Interviewer: The target is Stonustoxin subunit alpha-like, from Clupeocephala.

Target sequence: HQLTLDPNTLNQWLRLSERKRAIIQTKKKQPYPDHPDRFDYWFQVLCRESVCGRCYWELEWSGTRVFISVSYKSISRKGRGNECGFGCNDQSWSLICFPSKYSFRHNNIETDLPVKSISSRIGVYVDHSAGTLSFYSVSDTMSLIHTVQTTFTQPLYPGFNVVKRVSSVKLC

Starting binder: MKLTKAQLEKLNDLIIHYAIEDDKEEVLRDLERYVRDNGLSGDAELIVQIVRQAIEEGLPEDEVVAAMYAAYDRLAAQ

Predicted starting complex, target first:
Amino acid sequence: HQLTLDPNTLNQWLRLSERKRAIIQTKKKQPYPDHPDRFDYWFQVLCRESVCGRCYWELEWSGTRVFISVSYKSISRKGRGNECGFGCNDQSWSLICFPSKYSFRHNNIETDLPVKSISSRIGVYVDHSAGTLSFYSVSDTMSLIHTVQTTFTQPLYPGFNVVKRVSSVKLC
Amino acid sequence: MKLTKAQLEKLNDLIIHYAIEDDKEEVLRDLERYVRDNGLSGDAELIVQIVRQAIEEGLPEDEVVAAMYAAYDRLAAQ
Repeated sequence: HQLTLDPNTLNQWLRLSERKRAIIQTKKKQPYPDHPDRFDYWFQVLCRESVCGRCYWELEWSGTRVFISVSYKSISRKGRGNECGFGCNDQSWSLICFPSKYSFRHNNIETDLPVKSISSRIGVYVDHSAGTLSFYSVSDTMSLIHTVQTTFTQPLYPGFNVVKRVSSVKLC
Repeated sequence: MKLTKAQLEKLNDLIIHYAIEDDKEEVLRDLERYVRDNGLSGDAELIVQIVRQAIEEGLPEDEVVAAMYAAYDRLAAQ
């Protein structure tokens, strides 16, 4: 199972790098054509593939604040409203990675998580039928960061938000 | 004062630069230059003042961006 980034959803302030496996924030607005699926304000991208059944994937991140998310494809794409932001609505769930902590956001409610082993590598686990979403800090060991128990009513797509220029995310 | 479409787009780009960049002083200088060079006034000057105050007081970034967009939205509605 290999995830790919969907360039049609990619915000114009983000650029693909490392053979299109990573996203980085840029200083220069990219000349991407208008697309109905493109996020036009939020610095976000979705993967092209859904994660179904029981799926596990890893990514590397760096910088000051990065969102590692899953979302329904029906999430809104246009405008500055919370209906478009990962973790700001009932269609999306986000782990927020800081250099010194993790937070979790869903329905625009952000919860600081207890300080754990902070790593540049995150594992994400979904059991769609069971409604389970778990995040792990991955280093020489694997530490559970947070588990969400809910009901998923649509296919889930991995997604990422990168705000600051020094920040990046890479699919592993 | 009614701004052109290009002027509104540039102001929006500068607000985005504020959100993206760690060097807020550089963004302030770029904003001041653009507003001055284009003779902009009113809410465009308010955006400059919001950034200046934010730097001086260390205001939370998200609140500053929201305030900048409030002024921007008034300019865009003219």

Designer: Every structure and binding effect here is a prediction, and nothing is measured.

Interviewer: Would D13→E/I20→Y/D22→N be a gain or a loss for binding?

Designer: A large predicted loss. In the starting binder's first helix, D13 rests on target W13 and I20 on target Q25, F43 and R165, while D22 in the following loop only grazes the target. The variant has no reliable placement. Tyrosine may crowd position 20, but the edits can't be separated.

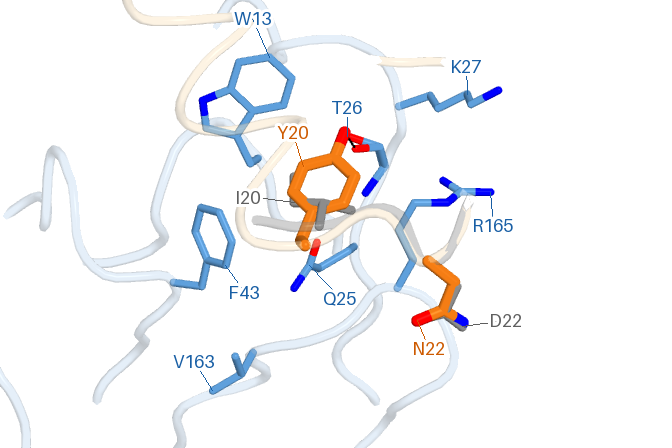
I20→Y and D22→N near target W13, F43 and R165, with old side chains gray, new ones orange and target residues blue. These views use one predicted model apiece and draw its polar contacts as dashes; some don't hold up in repeat predictions, and the text doesn't count them.

Interviewer: How does I16→V change binding?

Designer: It boosts predicted binding and becomes the incumbent. Isoleucine in the first helix lies against the target's aromatic W13, Y41 and F43. The shorter valine keeps W13 and F43 but leaves Y41, so the contacts don't explain the gain.

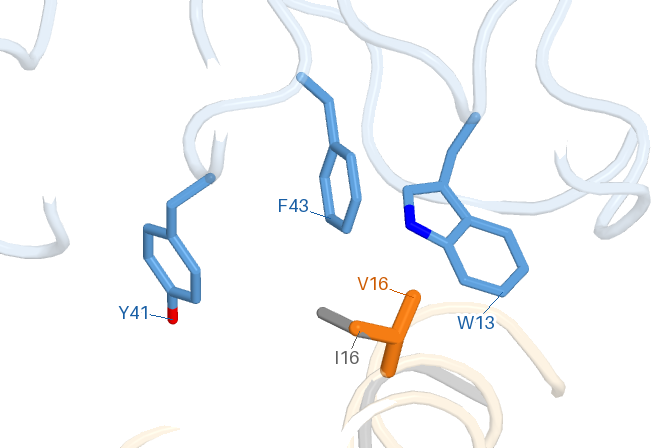
I16→V with target W13, Y41 and F43.

Interviewer: Is binding gained or reduced with V16→M/E21→W/Y69→M?

Designer: Sharply reduced, in the prediction. M16 reaches target Y41, but M69 in the fourth helix gives up that ring. In the loop, W21 lies against target K27 and hydrogen-bonds to its backbone, while forfeiting glutamate's salt bridges to K27 and R165. No single edit can be blamed.

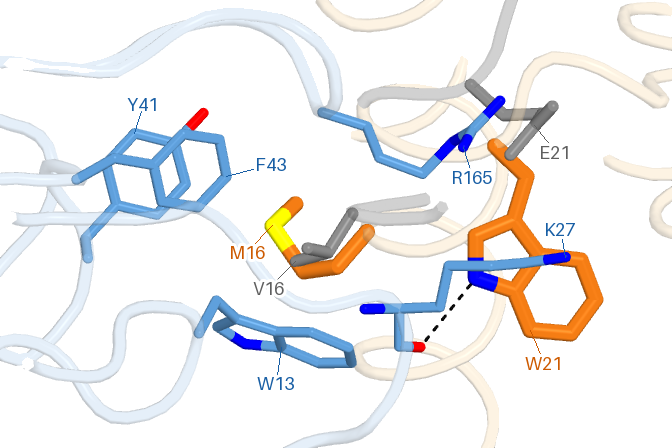
V16→M and E21→W with target W13, K27, Y41, F43 and R165.

Interviewer: Can E21→R/K24→N/D73→Q out-bind the incumbent?

Designer: No, it is predicted to fall far short, with no dependable docking. Replacing K24 in the second helix removes a like charge near target K164. But arginine at 21 would face the positive K27 and R165, and fourth-helix D73 surrenders the charge that pairs with target R80. Those costs plausibly dominate.

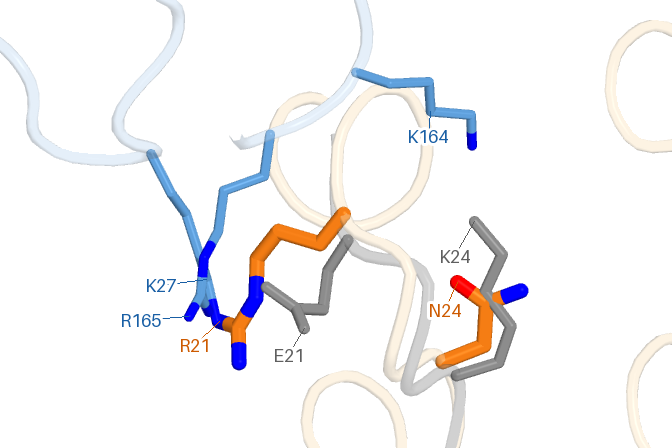
E21→R and K24→N, laid onto the earlier design's pose, near target K27, K164 and R165.

Interviewer: Would you expect I20→P/E21→I/Y69→A to loosen the binder's hold?

Designer: Yes, the modelled hold loosens greatly, and the placement becomes uncertain. The incumbent's I20 makes a backbone hydrogen bond with target R165, and proline could distort that end of the helix. Isoleucine also removes the charge at 21, and alanine removes the ring lying against target Y41 and R80.

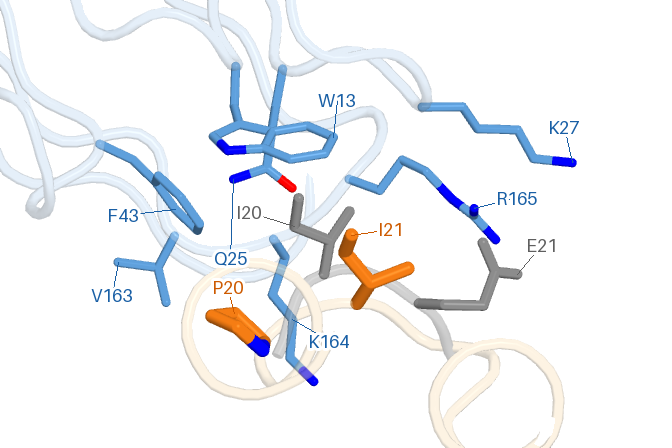
I20→P and E21→I near target Q25, K27, F43 and R165.

Interviewer: Is E26→F a gain or a loss?

Designer: A large computed loss. E26, in the second helix, only brushes target K27, and phenylalanine finds no lasting contact. Binder D13 gains target K29, but H17 leaves K27, I20 loses its backbone bond, and D62 loses its salt bridge to target R65. That suggests an indirect shift in how the binder sits.

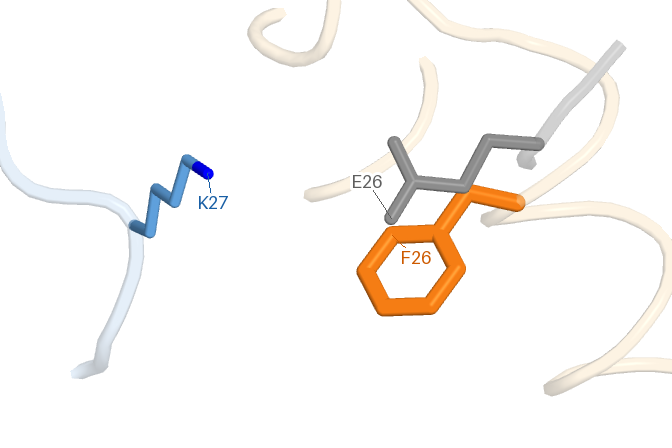
E26→F with target K27.

Interviewer: What does E21→L do to binding?

Designer: It leaves predicted binding about as is, so the incumbent stays. Leucine loses the salt bridges to target K27 and R165 but still lies against both, presumably along their hydrocarbon stems. A negative charge at 21 seems dispensable if that packing survives.

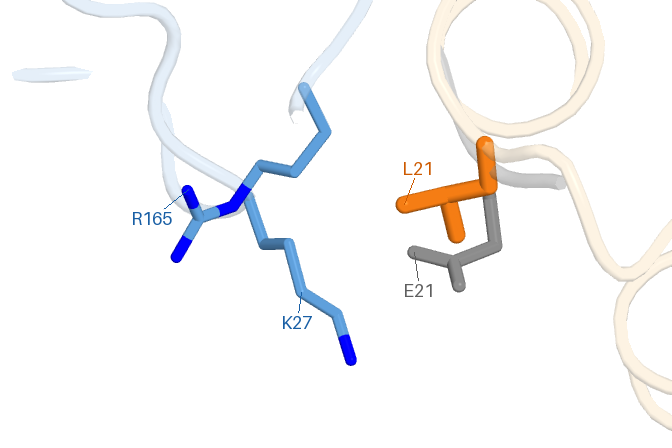
E21→L with target K27 and R165.

Interviewer: Is binding gained or reduced with Q49→R?

Designer: Neither, as predicted binding is essentially unchanged. Position 49 sits in the third helix, and neither side chain makes lasting contact with the target, which probably explains why the added charge is tolerated.

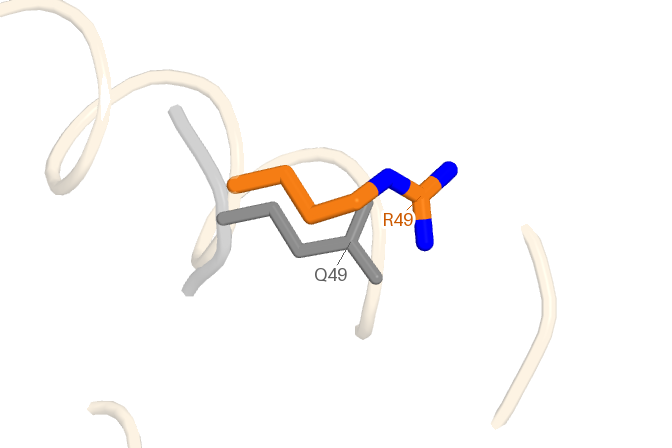
Q49→R, with no target residue close enough to draw.

Interviewer: Can I20→N out-bind the incumbent?

Designer: No, it falls far short in the prediction. Asparagine keeps target F43 and the backbone bond to R165, and even adds a hydrogen bond to R165, but it loses target Q25 and K27. Polar bonding appears to be a poor substitute for isoleucine's hydrophobic bulk here.

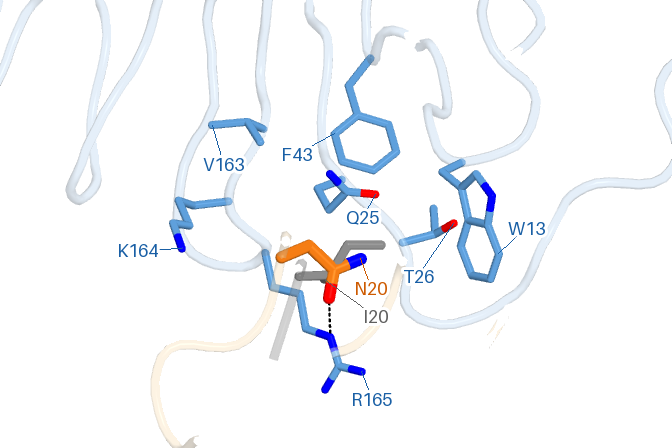
I20→N near target Q25, F43 and R165.

Interviewer: Would you expect A19→I to loosen the hold?

Designer: No, it tightens the modelled hold and becomes the incumbent. Alanine, late in the first helix, offers just a backbone hydrogen bond to target K164. Isoleucine keeps that and reaches target Y41 and F43, likely covering more aromatic surface. Binder E61 also takes over from D62 in pairing with target R65.

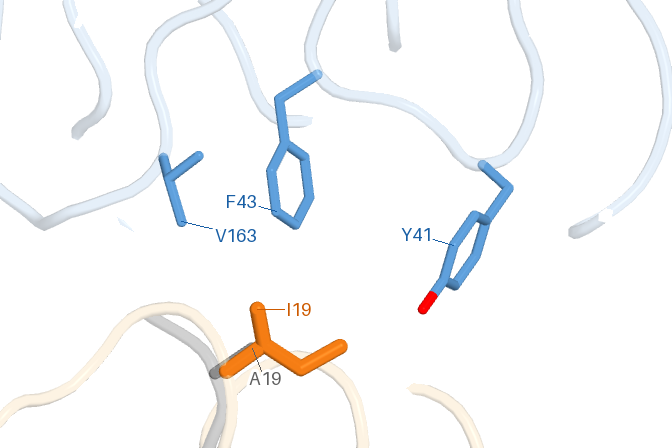
A19→I with target Y41, F43 and V163.

Interviewer: Would V16→I/I20→V/Y69→F be a gain or a loss?

Designer: A predicted loss. I16 regains target Y41, and F69 keeps tyrosine's partners. The smaller V20, however, loses target K27 and R165, including the backbone bond, and binder E61 parts from target R65. Shrinking position 20 is my suspect, though it isn't isolated.

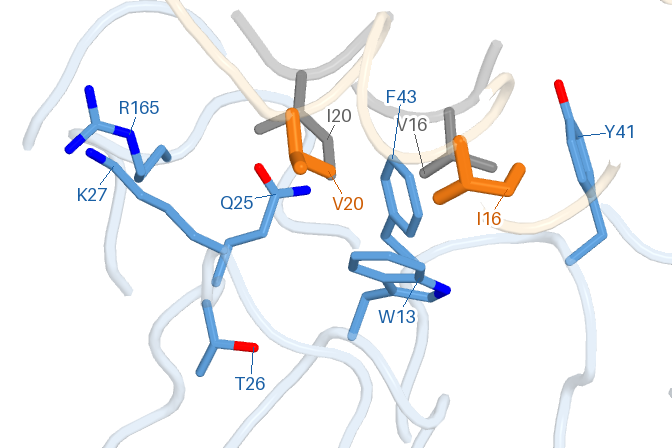
I20→V and V16→I near target W13, K27, Y41, F43 and R165.

Interviewer: How does I20→Y/E21→K/E26→Q change binding?

Designer: It badly erodes predicted binding, leaving no trustworthy docking. Tyrosine may be too large for I20's seat, lysine puts a positive charge by target K27 and R165, and glutamine removes another acid near K27. Any of these could contribute.

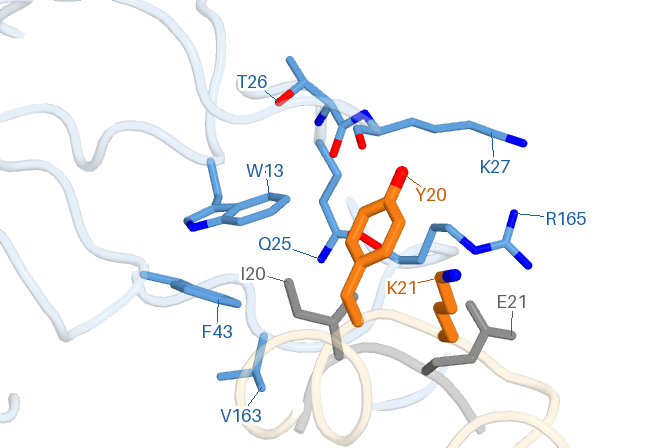
I20→Y and E21→K near target K27, F43 and R165.

Interviewer: Is binding gained or reduced with D13→Q/E21→Q/E61→Q?

Designer: Reduced, as modelled. Neutralizing these acids removes the salt bridges from D13 to target K29, from E21 to K27 and R165, and from E61 to R65 and K164. Q13 still rests on target W13 and Q21 hydrogen-bonds to K27, apparently too little compensation on so positive a surface.

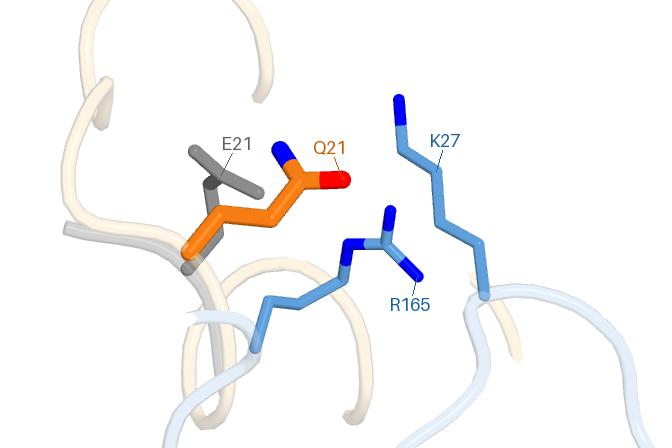
E21→Q with target K27 and R165.

Interviewer: Can E25→Q out-bind the incumbent?

Designer: No, it is predicted to roughly tie, so it isn't kept. Binder position 25, in the second helix, has no persistent target contact before or after, so this charge seems to matter little.

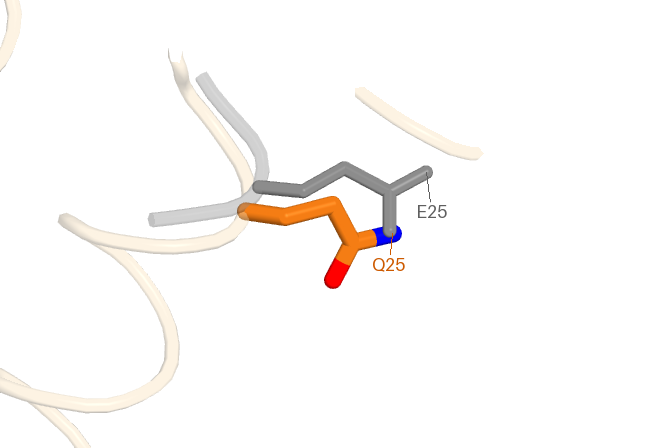
E25→Q, with no target residue close enough to draw.

Interviewer: Would you expect E61→M to loosen the hold?

Designer: Yes, the computed hold loosens. From the fourth helix, glutamate pairs with target R65 and K164, whereas methionine just skims K164. Binder I19 also slips off target Y41, and I20 off W13, so this acid may help position the first helix.

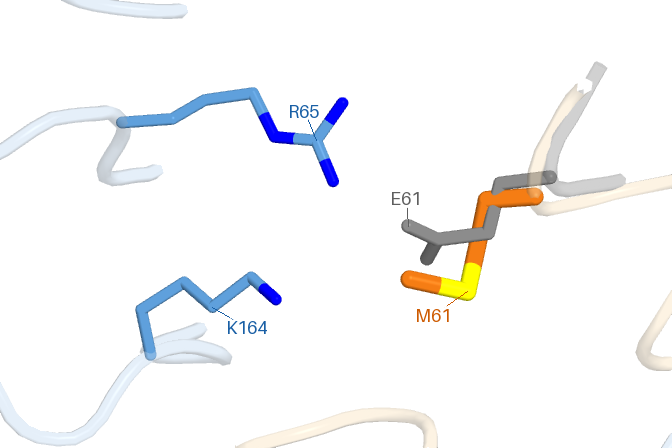
E61→M with target R65 and K164.

Interviewer: Is E61→L a gain or a loss?

Designer: A large predicted loss. Leucine gives up the same salt bridges and makes no stable target contact. Binder I19 again leaves Y41, and I20 loses its backbone bond to R165. Unlike position 21, this one appears to need its charge.

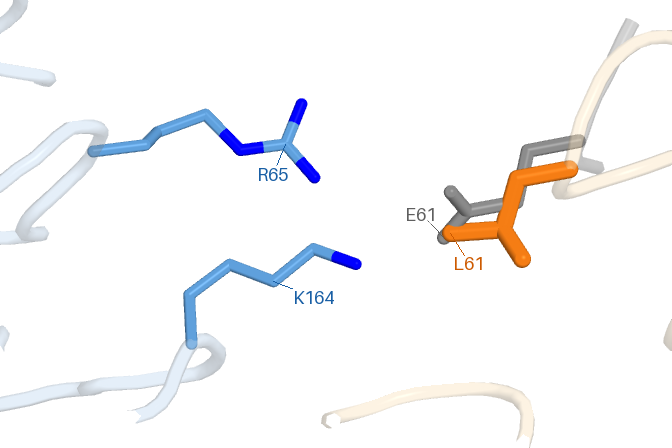
E61→L with target R65 and K164.

Interviewer: What does V16→I/E21→D/E25→Q do to binding?

Designer: It boosts predicted binding and becomes the incumbent. I16 touches target Y41 again. The shorter D21 keeps the salt bridges to target K27 and R165 and also nestles against K27, while binder Q25 stays clear. E25→Q alone was neutral and valine earlier beat isoleucine at 16, so the credit may lie with D21 or with the combination.

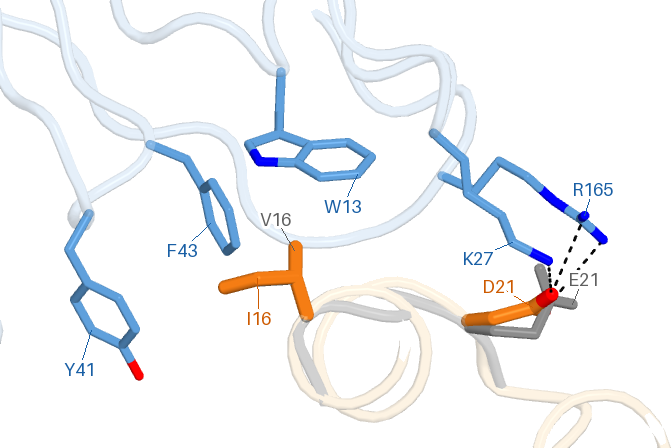
V16→I and E21→D with target W13, K27, Y41, F43 and R165.

Interviewer: Is binding gained or reduced with D22→W?

Designer: Greatly reduced, in the prediction. The incumbent's loop residue D22 forms a salt bridge with target K164. Tryptophan abandons it to lie against target K27 and R165, while binder I20 loses its packing on those residues and on W13. The bulky ring seems to displace a better partner.

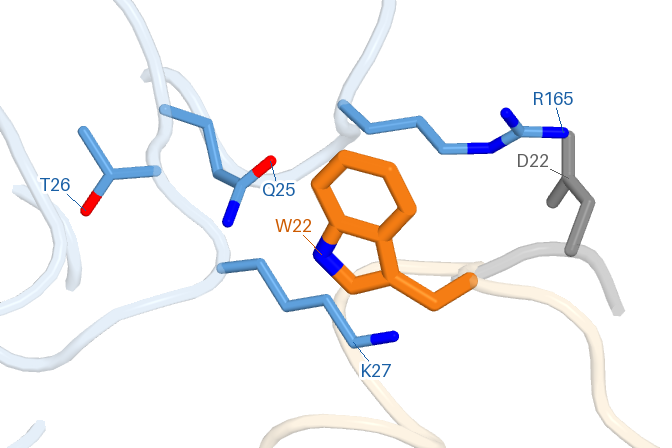
D22→W, with the old binder laid onto the new pose, near target Q25, K27 and R165.

Interviewer: Which design comes out best overall?

Designer: The one carrying A19→I/E21→D/E25→Q, with position 16 back at isoleucine. It is predicted to bind far better than the start, and its modelled interface is confident.

Final binder: MKLTKAQLEKLNDLIIHYIIDDDKQEVLRDLERYVRDNGLSGDAELIVQIVRQAIEEGLPEDEVVAAMYAAYDRLAAQ

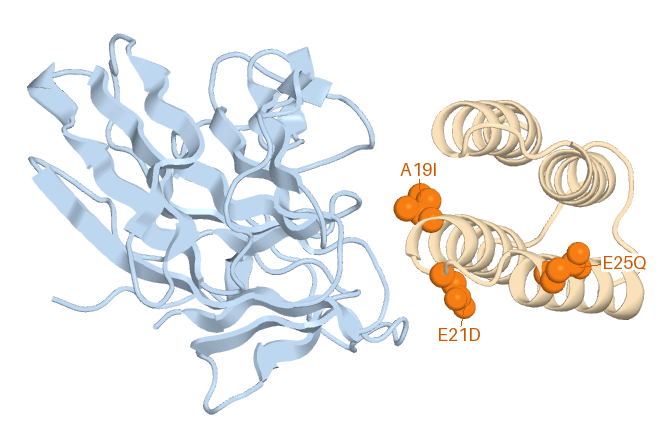
The whole final complex, with the target pale blue, the binder pale orange and side chains that differ from the start as orange spheres.

Interviewer: What does this target want from a binder?

Designer: The predictions favor branched hydrophobic side chains against its aromatic W13, Y41 and F43: isoleucine at binder positions 19 and 20, and valine or isoleucine at 16, depending on context. Binder H17 adds packing on target W13 and K27, and Y69 on Y41 and R80, though neither is edited alone.

Around that patch, they favor acids facing the target's lysines and arginines. The clearest case is E61, paired with R65 and K164. D21 meets K27 and R165, although leucine can match glutamate there. D22 meets K164, while D13 and D73 meet K29 and R80, with less direct evidence of their worth.

They argue against a polar residue at 20, hydrophobic replacements at 61, and bulky aromatics at 22 or 26. Resizing position 20 or putting a positive charge at 21 also looks unfavorable, though only in combined edits. Binder positions 25 and 49, away from the target, tolerate the changes tried.